A binder for this site on the bacterial enamine deaminase RidA faces a mixed chemical problem. Charged helices sit beside glycine-containing loops and small hydrophobic residues, so a nanobody must cover nonpolar surface while finding partners for the polar groups it buries.

The target sequence: MYLAGVGAEDENAPQGTIRHLGNPYQQCKYAYDKMKRHLAKHGGTLADVVKQVVYVTDVRYQADVAKCRREEYGEGGPIPANTFLVISGLAIPGMLLEIDVTAVVSK

The starting nanobody: QVQLAESGGGLVQAGGSLRLSCAASGRTDSLRGMGWFRQAPGKERDFVAGIFIPNGNPYYADSVKGRFTITRDNYKNTLYLQMDSLKPEDTAVYYCKGSVFNADTYTVKHVWGQGTLVTVSS

The predicted pose of the binder on its target:
Amino acid sequence: MYLAGVGAEDENAPQGTIRHLGNPYQQCKYAYDKMKRHLAKHGGTLADVVKQVVYVTDVRYQADVAKCRREEYGEGGPIPANTFLVISGLAIPGMLLEIDVTAVVSK
Amino acid sequence: QVQLAESGGGLVQAGGSLRLSCAASGRTDSLRGMGWFRQAPGKERDFVAGIFIPNGNPYYADSVKGRFTITRDNYKNTLYLQMDSLKPEDTAVYYCKGSVFNADTYTVKHVWGQGTLVTVSS
């Protein structure tokens, strides 16, 4: 199972609307909320995630994203394989981060 | 090297309750998730509920939200499913699933119990 580009795009608003403008921590928390709901629809949890690729538009967002990730995966436990990249921009104005997810889910 | 054993299935009247248990044994320190699936005759196996072990966060299928509660006893490595307000549509074989994470290879393997039958009569 692959989730392409999970970011803070508001699923309940017109296309291109971003929640939590200017706030990478809250954008990350919303992205994880969406990710967890998508996993549940396919019989999975965060336990089934094997890899993430995290894209941020500024290296200064790394601390907020790391805090967000630690909260979601729990402290001290193993996390999935993670690649963190700083890129020049994302496709939607106001989007500060995006997460690609690879998970192994059962039917 | 993780083994799962379900118990608690049986016959119950509509509107009643049952509690399912799933005991995990073996190398349980590698479990990162546990959950319940069910399979009615002639249907695909469907997700019911799951738990992310490191922080205890529960996940539910929409069809069971508000009626079923998943919990886990960390000391006994036992997963529970409290099923309330049961309906005939809940009739199925219920399977316990474990998600075993290998931190060296970043892989997940799924282990399954034998299943326990729940029958909800009208």
């Amino acid at each position: 199972m692959y989730l392409a580009g999970v970011g803070a795009e508001d699923e309940n608003a017109p296309q291109g609307t971003i929640r939590h403008l200017g706030n990478p921590y809250q954008q990350c928390k919303y992205a994880y909320d969406k990710m967890k709901r998508h996993l549940a629809k396919h019989g999975g949890t965060l336990a089934d995630v094997v890899k993430q690729v995290v894209y941020v538009t500024d290296v200064r967002y790394q601390a907020d994203v790391a805090k967000c990730r630690r909260e979601e995966y729990g402290e001290g436990g193993p996390i999935p394989a993670n690649t963190f990249l700083v890129i020049s921009g994302l496709a939607i104005p106001g989007m500060l981060l995006e997460i690609d997810v690879t998970a192994v889910v059962s039917k | 090297q993780v083994q799962l054993a379900e118990s608690g299935g049986g016959l119950v009247q509509a509107g009643g309750s049952l509690r399912l248990s799933c005991a995990a044994s073996g190398r349980t320190d590698s479990l990162r998730g546990m959950g319940w699936f069910r399979q009615a005759p002639g249907k695909e196996r469907d997700f019911v509920a799951g738990i992310f072990i490191p922080n205890g966060n529960p996940y539910y299928a929409d069809s069971v939200k508000g009626r079923f509660t998943i919990t886990r006893d960390n000391y006994k490595n036992t997963l529970y499913l409290q099923m309330d307000s049961l309906k005939p549509e809940d009739t199925a074989v219920y399977y316990c699933k474990g998600s075993v994470f290998n931190a060296d290879t970043y892989t997940v393997k799924h282990v399954w119990g034998q299943g326990t039958l729940v029958t909800v009569s009208s």

Numbering is sequential along each chain and follows no antibody scheme. All structures and outcomes here are computed, and none has been tested at the bench. Each mutant is built from and compared with the baseline, the best design up to that point. Substitutions are always in the binder.

## Mutant 1

What happens with isoleucine in place of both Tyr106 and His110 in CDR3?

Prediction: The mutant binds much more weakly, so the starting design remains the baseline. Tyr106 lies against the target's Pro80 and Ala81, whereas isoleucine only grazes Val50. Ile110 still meets the target's Val105 and Ser106 but cannot make histidine's hydrogen bonds to Asp48, Ser106 and the Val104 backbone. The binder's Arg32 and Tyr59 also lose hydrogen bonds. Lost ring packing and lost polar pairing may both contribute.

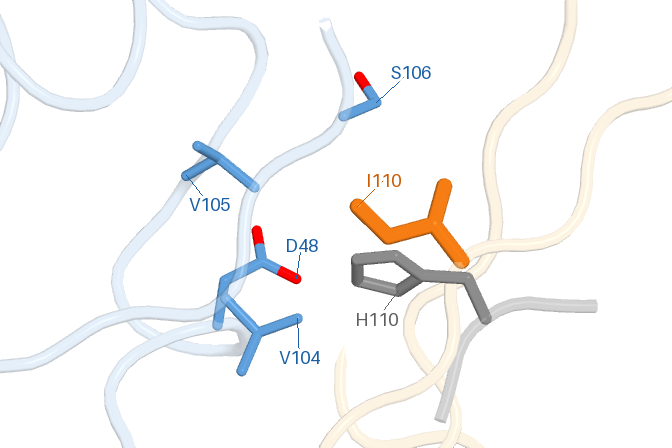
Isoleucine (orange) in place of His110 (gray), with the target's Asp48, Val104, Val105 and Ser106 (blue). The close-ups each come from a single predicted structure, whose polar contacts are dashed; some don't hold up in repeat predictions, and the text doesn't count them.

## Mutant 2

How does the binder fare with tyrosine in place of Arg32 in CDR1, plus aspartate in place of Ser99 and tryptophan in place of Phe101 in CDR3?

Prediction: The calculation strongly disfavors it and finds no reliable placement. In the baseline, Arg32 hydrogen-bonds to the backbone of the target's Pro78, Phe101 rests on that proline, and Ser99 hydrogen-bonds to Asp48. An aspartate facing the target's Asp48 could repel it, though the substitutions cannot be judged separately.

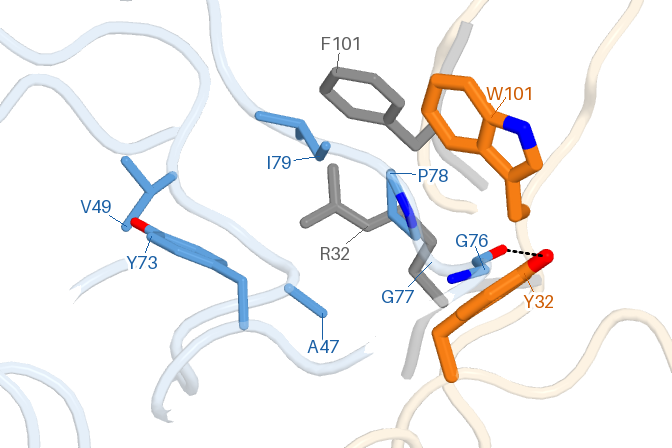
Tyrosine in place of Arg32 and tryptophan in place of Phe101, near the target's Ala47 and Pro78.

## Mutant 3

What follows from asparagine in place of Gly50 and methionine in place of Phe52 in CDR2, with arginine in place of Lys97 in CDR3?

Prediction: This is a better predicted binder, and all three substitutions enter the baseline. Asn50 packs against the target's Thr45, which glycine hardly reaches. Flexible Met52 covers the same target patch as phenylalanine: Leu46, Ala47 and Tyr73. Arg97 keeps lysine's salt bridge to the target's Asp48 and hydrogen bond to the Gly43 backbone, and adds one to the Ser106 backbone. Its branched guanidinium group plausibly suits these scattered acceptors, but the credit belongs to the set.

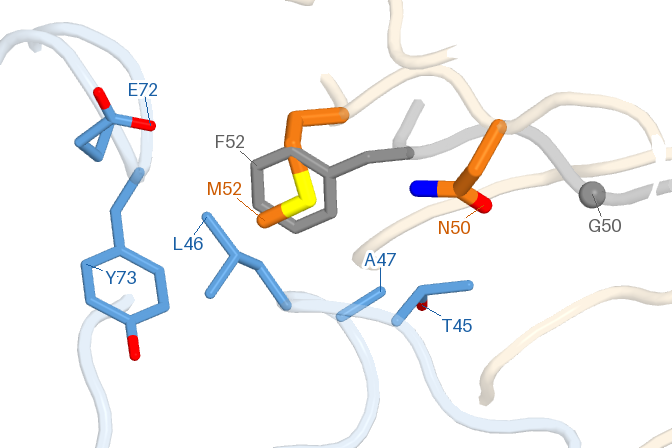
Methionine in place of Phe52 and asparagine in place of Gly50, beside the target's Thr45, Leu46, Ala47 and Tyr73.

## Mutant 4

What is the effect of glutamate in place of Arg32 in CDR1 and tyrosine in place of Ser99 in CDR3?

Prediction: The mutant underperforms badly in silico, with no dependable binding mode. Arg32 in the current baseline hydrogen-bonds to the backbone of the target's Ala47 and Val49, and glutamate's carboxylate cannot donate such bonds. Ser99 fits against the target's Ala47 and Asp48, where a tyrosine ring may lack room.

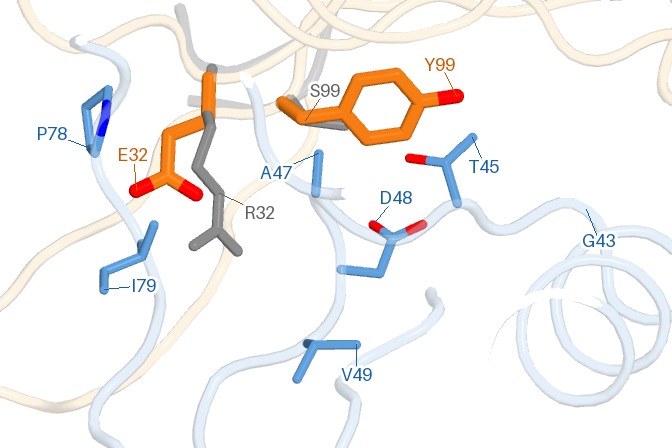
Glutamate in place of Arg32 and tyrosine in place of Ser99, near the target's Ala47, Asp48 and Val49.

## Mutant 5

How does CDR2 respond to lysine in place of Asn57 and phenylalanine in place of Tyr59?

Prediction: The mutant is predicted to bind more tightly and becomes the baseline. Lys57 gives up asparagine's hydrogen bond to the target's Glu71 backbone and lies against Glu72. The binder's Asn55 takes over that bond, releasing the target's Glu75. Phe59 keeps tyrosine's packing on the target's Lys36 and Arg37 but loses its bond to the Arg37 backbone. The contacts do not readily explain the gain, especially as Lys57 approaches the target's like-charged Lys29 and Lys36.

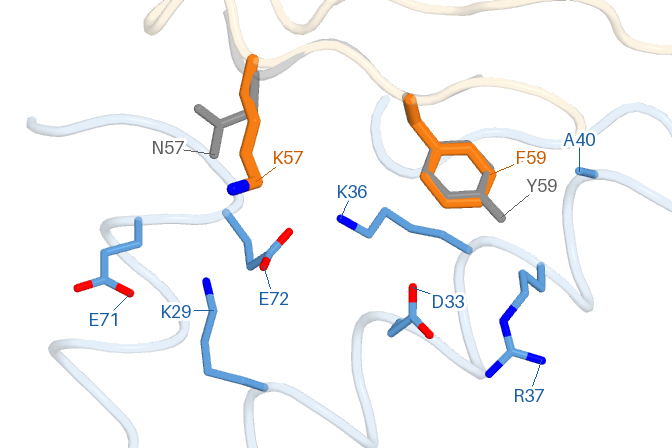
Lysine in place of Asn57 and phenylalanine in place of Tyr59, with the target's Lys29, Lys36, Arg37, Glu71 and Glu72.

## Mutant 6

What about threonine in place of Lys57 and tyrosine in place of Phe59, again in CDR2?

Prediction: A far poorer predicted binder results, and neither substitution is kept. Tyr59 regains its hydrogen bond to the target's Arg37 backbone, but short Thr57 loses the packing on Glu72 and only brushes Glu71. The binder's Asn55 also lets go of the target's Glu71. Restoring a hydrogen bond and removing a nearby positive charge apparently cannot offset these losses.

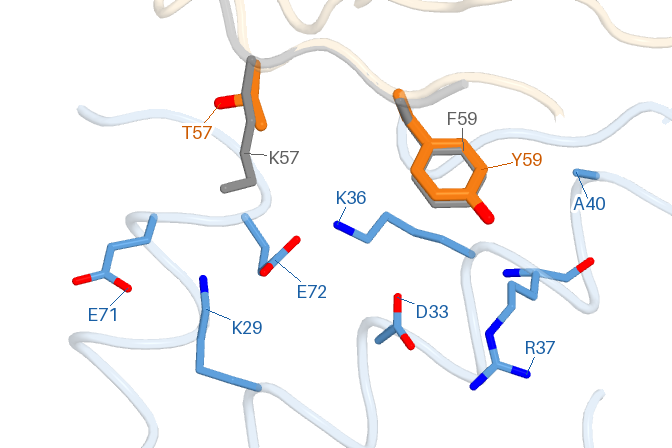
Threonine in place of Lys57 and tyrosine in place of Phe59, with the target's Lys36, Arg37, Glu71 and Glu72.

## Mutant 7

What comes of tyrosine in place of Arg32, phenylalanine in place of Met52 and asparagine in place of Arg97, one in each CDR?

Prediction: Much weaker binding is expected, and the docking is uncertain. Phenylalanine already fits the target's Leu46, Ala47 and Tyr73 in the starting design, so suspicion falls more on losing the arginines. Short, neutral asparagine cannot form a salt bridge with the target's Asp48.

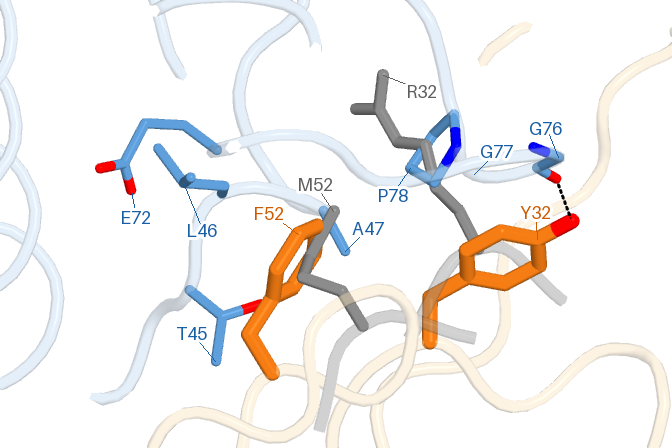
Tyrosine in place of Arg32 and phenylalanine in place of Met52, near the target's Leu46, Ala47 and Pro78.

## Mutant 8

How do glycine in place of Arg32 and phenylalanine in place of Gly33 in CDR1 combine with phenylalanine in place of Tyr106 in CDR3?

Prediction: The combination is heavily disfavored by the calculation, which settles on no trustworthy complex. Gly32 has no side chain to offer the target's backbone, while Phe33 adds bulk where glycine skims the target's Ala47. Phe106 retains a ring that could cover the target's Pro80 and Ala81, so it seems the mildest change.

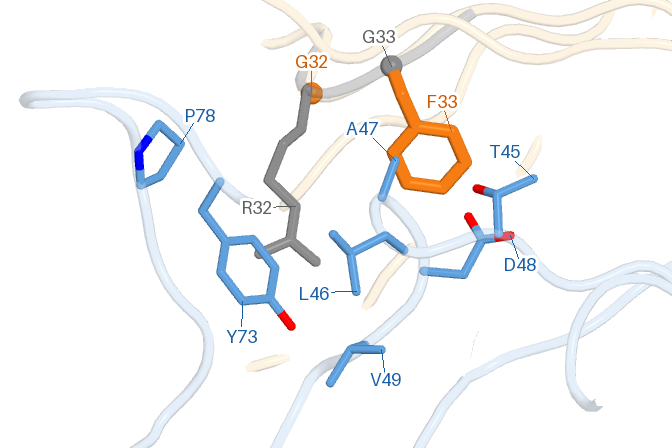
Glycine in place of Arg32 and phenylalanine in place of Gly33, overlaid on the baseline pose near the target's Ala47 and Val49.

## Mutant 9

What results from tryptophan in place of Met52 in CDR2 and asparagine in place of Arg97 in CDR3?

Prediction: The mutant falls far below the baseline in silico. Trp52 keeps the target's Leu46 and Ala47, reaches Thr45 and Pro78, and hydrogen-bonds to the backbone of Glu72 and Tyr73. However, Asn97 makes no lasting contact and the binder shifts. Its Arg32 leaves the target's Ala47 and Val49 for the Gly76 backbone. The new contacts seem a poor trade for the arginines' original ones.

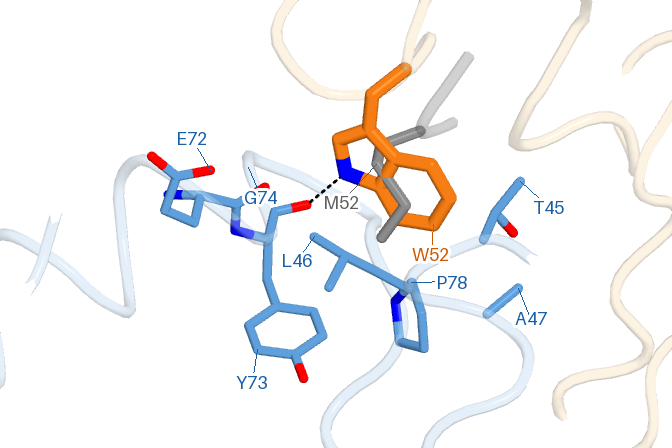
Tryptophan in place of Met52, among the target's Thr45, Leu46, Ala47, Glu72, Tyr73 and Pro78.

## Mutant 10

What happens with methionine in place of Gly33, aspartate in place of Asn55 and histidine in place of Val108, spanning all three CDRs?

Prediction: Binding is computed to be far weaker, with no convincing orientation. Met33 may crowd the target's Ala47. Asp55 lacks the amide donor that probably links asparagine to the target's Glu71 backbone, and brings negative charge near acidic residues. His108 is larger and more polar than the valine nestled against the target's Asp48, Val50 and Val104.

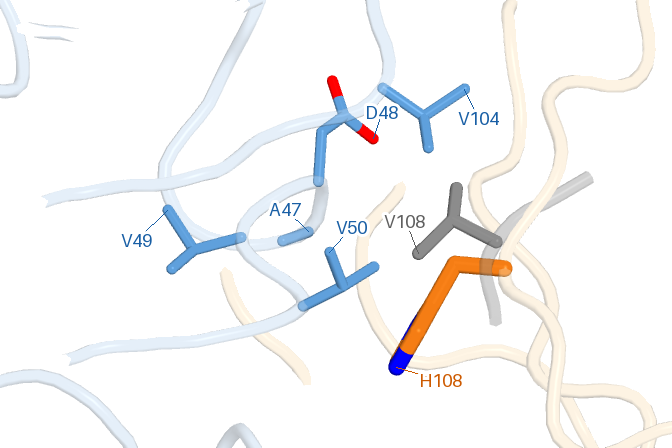
Histidine in place of Val108, overlaid on the baseline pose beside the target's Asp48, Val50 and Val104.

## Mutant 11

How does tryptophan in place of Met52 in CDR2 fare alongside threonine in place of Arg97 and tryptophan in place of Phe101 in CDR3?

Prediction: This is a much poorer predicted binder. Trp101 rests on the target's Pro78 just as phenylalanine does. Otherwise the pattern of mutant 9 recurs: Trp52 spreads over more surface, Thr97 finds no stable partner, and the binder shifts, moving Arg32 off the target's Ala47 and Val49. Either the bulk at 52 or the missing salt bridge could be responsible.

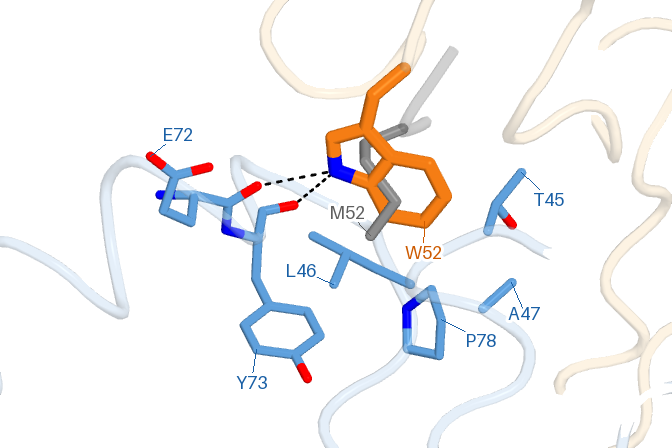
Tryptophan in place of Met52, with the target's Thr45, Leu46, Ala47, Glu72, Tyr73 and Pro78.

## Mutant 12

What does leucine do in place of both Asn50 in CDR2 and Phe101 in CDR3?

Prediction: The calculation disfavors the pair by a wide margin and cannot position the binder reliably. Leu50 offers only hydrocarbon to the target's partly polar Thr45, and Leu101 lacks a flat aromatic face for the target's Pro78. Both changes look modest, and the baseline contacts do not fully explain so large a drop.

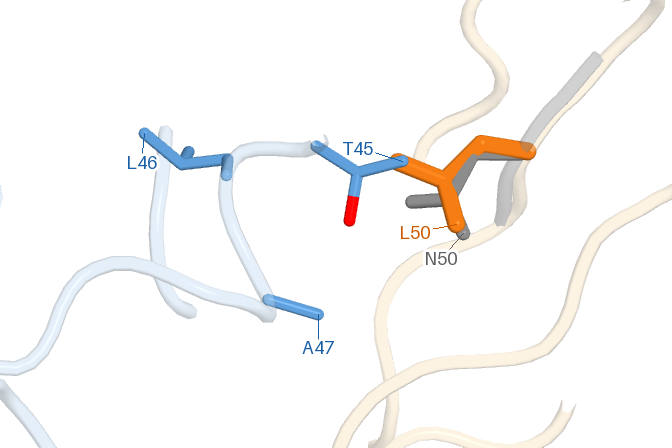
Leucine in place of Asn50, overlaid on the baseline pose beside the target's Thr45, Leu46 and Ala47.

## Mutant 13

What follows from isoleucine in place of Arg32, valine in place of Asn50 and lysine in place of Val108, one per CDR?

Prediction: The mutant is expected to bind much more weakly, and its placement is unresolved. Ile32 cannot reproduce arginine's hydrogen bonding, and Val50 removes the amide beside the target's Thr45. Lys108 might pair with the target's Asp48, but it would also put charge against the target's nonpolar Val50 and Val104.

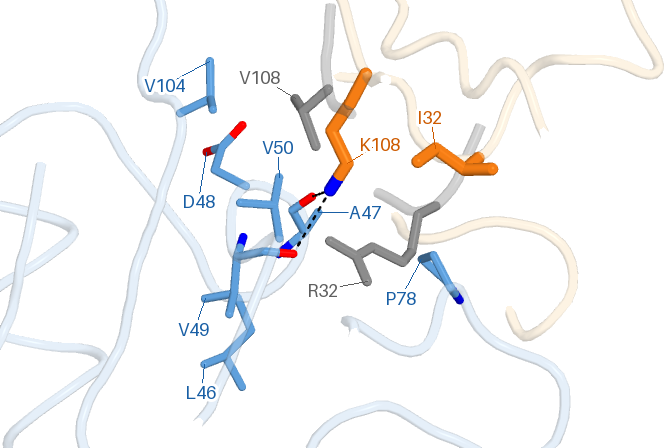
Isoleucine in place of Arg32 and lysine in place of Val108, near the target's Ala47, Asp48, Val50 and Val104.

## Mutant 14

How does CDR2 take arginine in place of Pro54 and histidine in place of Phe59?

Prediction: The mutant underperforms in silico, though less severely than the other discarded mutants so far. Arg54 keeps proline's contact with the target's Gly77, adds Gly74 and hydrogen-bonds to the Glu75 backbone. His59 holds the target's Lys36 but loses Arg37. Reduced packing there, or the loss of proline's rigidity, may outweigh the additions.

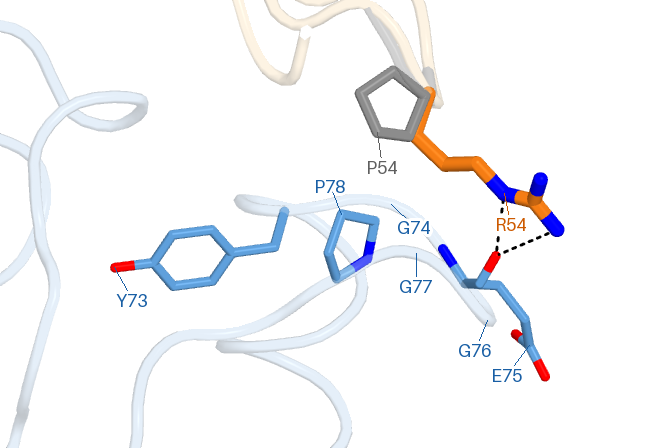
Arginine in place of Pro54, beside the target's Gly74, Glu75 and Gly77.

## Mutant 15

What is the effect of methionine in place of both Arg32 in CDR1 and Ser99 in CDR3?

Prediction: The result is a far poorer predicted binder with no credible docking. Methionine approaches arginine's length, but its side chain donates no hydrogen bonds to the target's Ala47 and Val49. At 99 it adds bulk and removes the hydroxyl that pairs with the target's Asp48. Hydrophobic contact alone seems insufficient here.

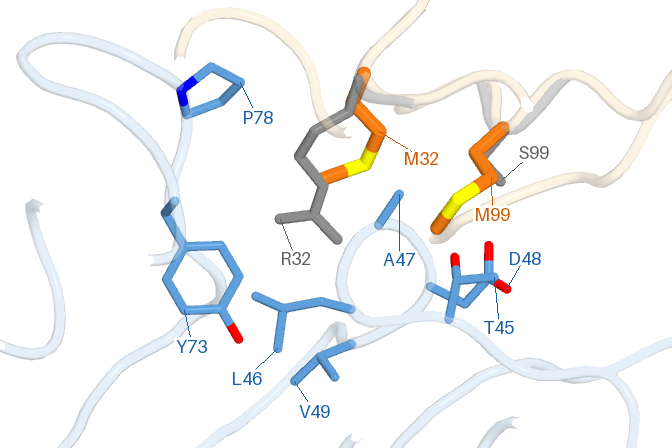
Methionine in place of Arg32 and Ser99, overlaid on the baseline pose near the target's Ala47, Asp48 and Val49.

## Mutant 16

What comes of asparagine in place of Pro54 in CDR2, with tyrosine in place of both Val108 and His110 in CDR3?

Prediction: The mutant is strongly disfavored by the calculation, and its binding geometry stays in doubt. Val108 and His110 both contact the target's Asp48 and Val104, so two larger rings may crowd each other and disrupt histidine's bonds to Asp48 and Ser106. Asn54 may also loosen the loop facing the target's Gly77.

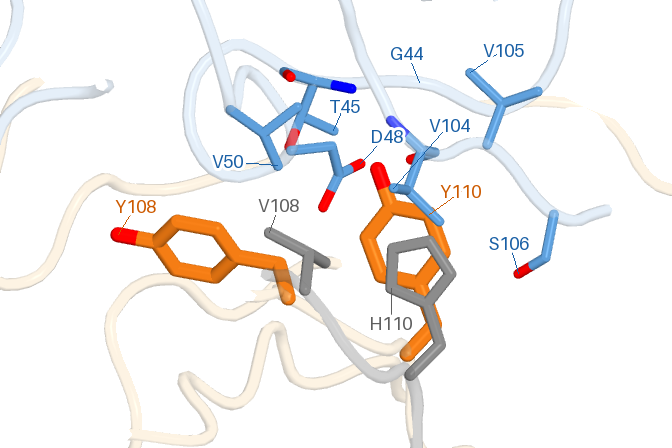
Tyrosine in place of Val108 and His110, overlaid on the baseline pose near the target's Asp48, Val50, Val104 and Ser106.

## What the predictions favor

The best design is mutant 5, carrying Asn50, Met52, Lys57, Phe59 and Arg97. It is predicted to bind far more tightly than the starting nanobody, with a confidently modelled interface.

Its sequence: QVQLAESGGGLVQAGGSLRLSCAASGRTDSLRGMGWFRQAPGKERDFVANIMIPNGKPFYADSVKGRFTITRDNYKNTLYLQMDSLKPEDTAVYYCRGSVFNADTYTVKHVWGQGTLVTVSS

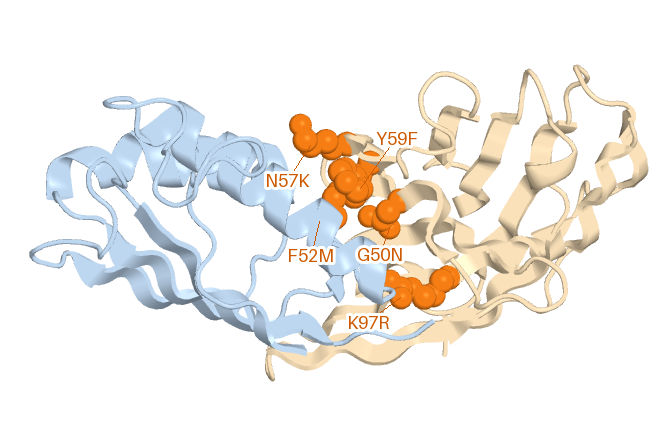
The final complex, with the target pale blue, the binder pale orange and side chains that differ from the start as orange spheres.

Because every mutant combines substitutions, single-position preferences are inferences. The predictions favor surrounding the target's Asp48 with polar partners: the binder's Arg97, a small hydroxyl at 99 and histidine at 110. They also favor arginine at binder position 32, bonding to the target's backbone at Ala47 and Val49.

Around this polar core, the favored design uses moderately sized packing groups: Asn50 on the target's Thr45, Met52 on Leu46, Ala47 and Tyr73, and Val108 on Val50 and Val104. Rings at binder positions 59, 101 and 106 cover the target's Lys36 and Arg37, Pro78, and Pro80 and Ala81, respectively. The binder's Pro54, Asn55 and Lys57 line the target's stretch from Glu71 to Gly77, while framework Phe37, Phe47 and Trp112 support the edges.

The calculations disfavor mutants that remove Arg32 or the positive charge at 97, strip hydrogen bonding from 110, or enlarge 33, 52, 99 or 108. Extra contacts are not in themselves a predicted gain, particularly when the network around the target's Ala47 and Asp48 is lost.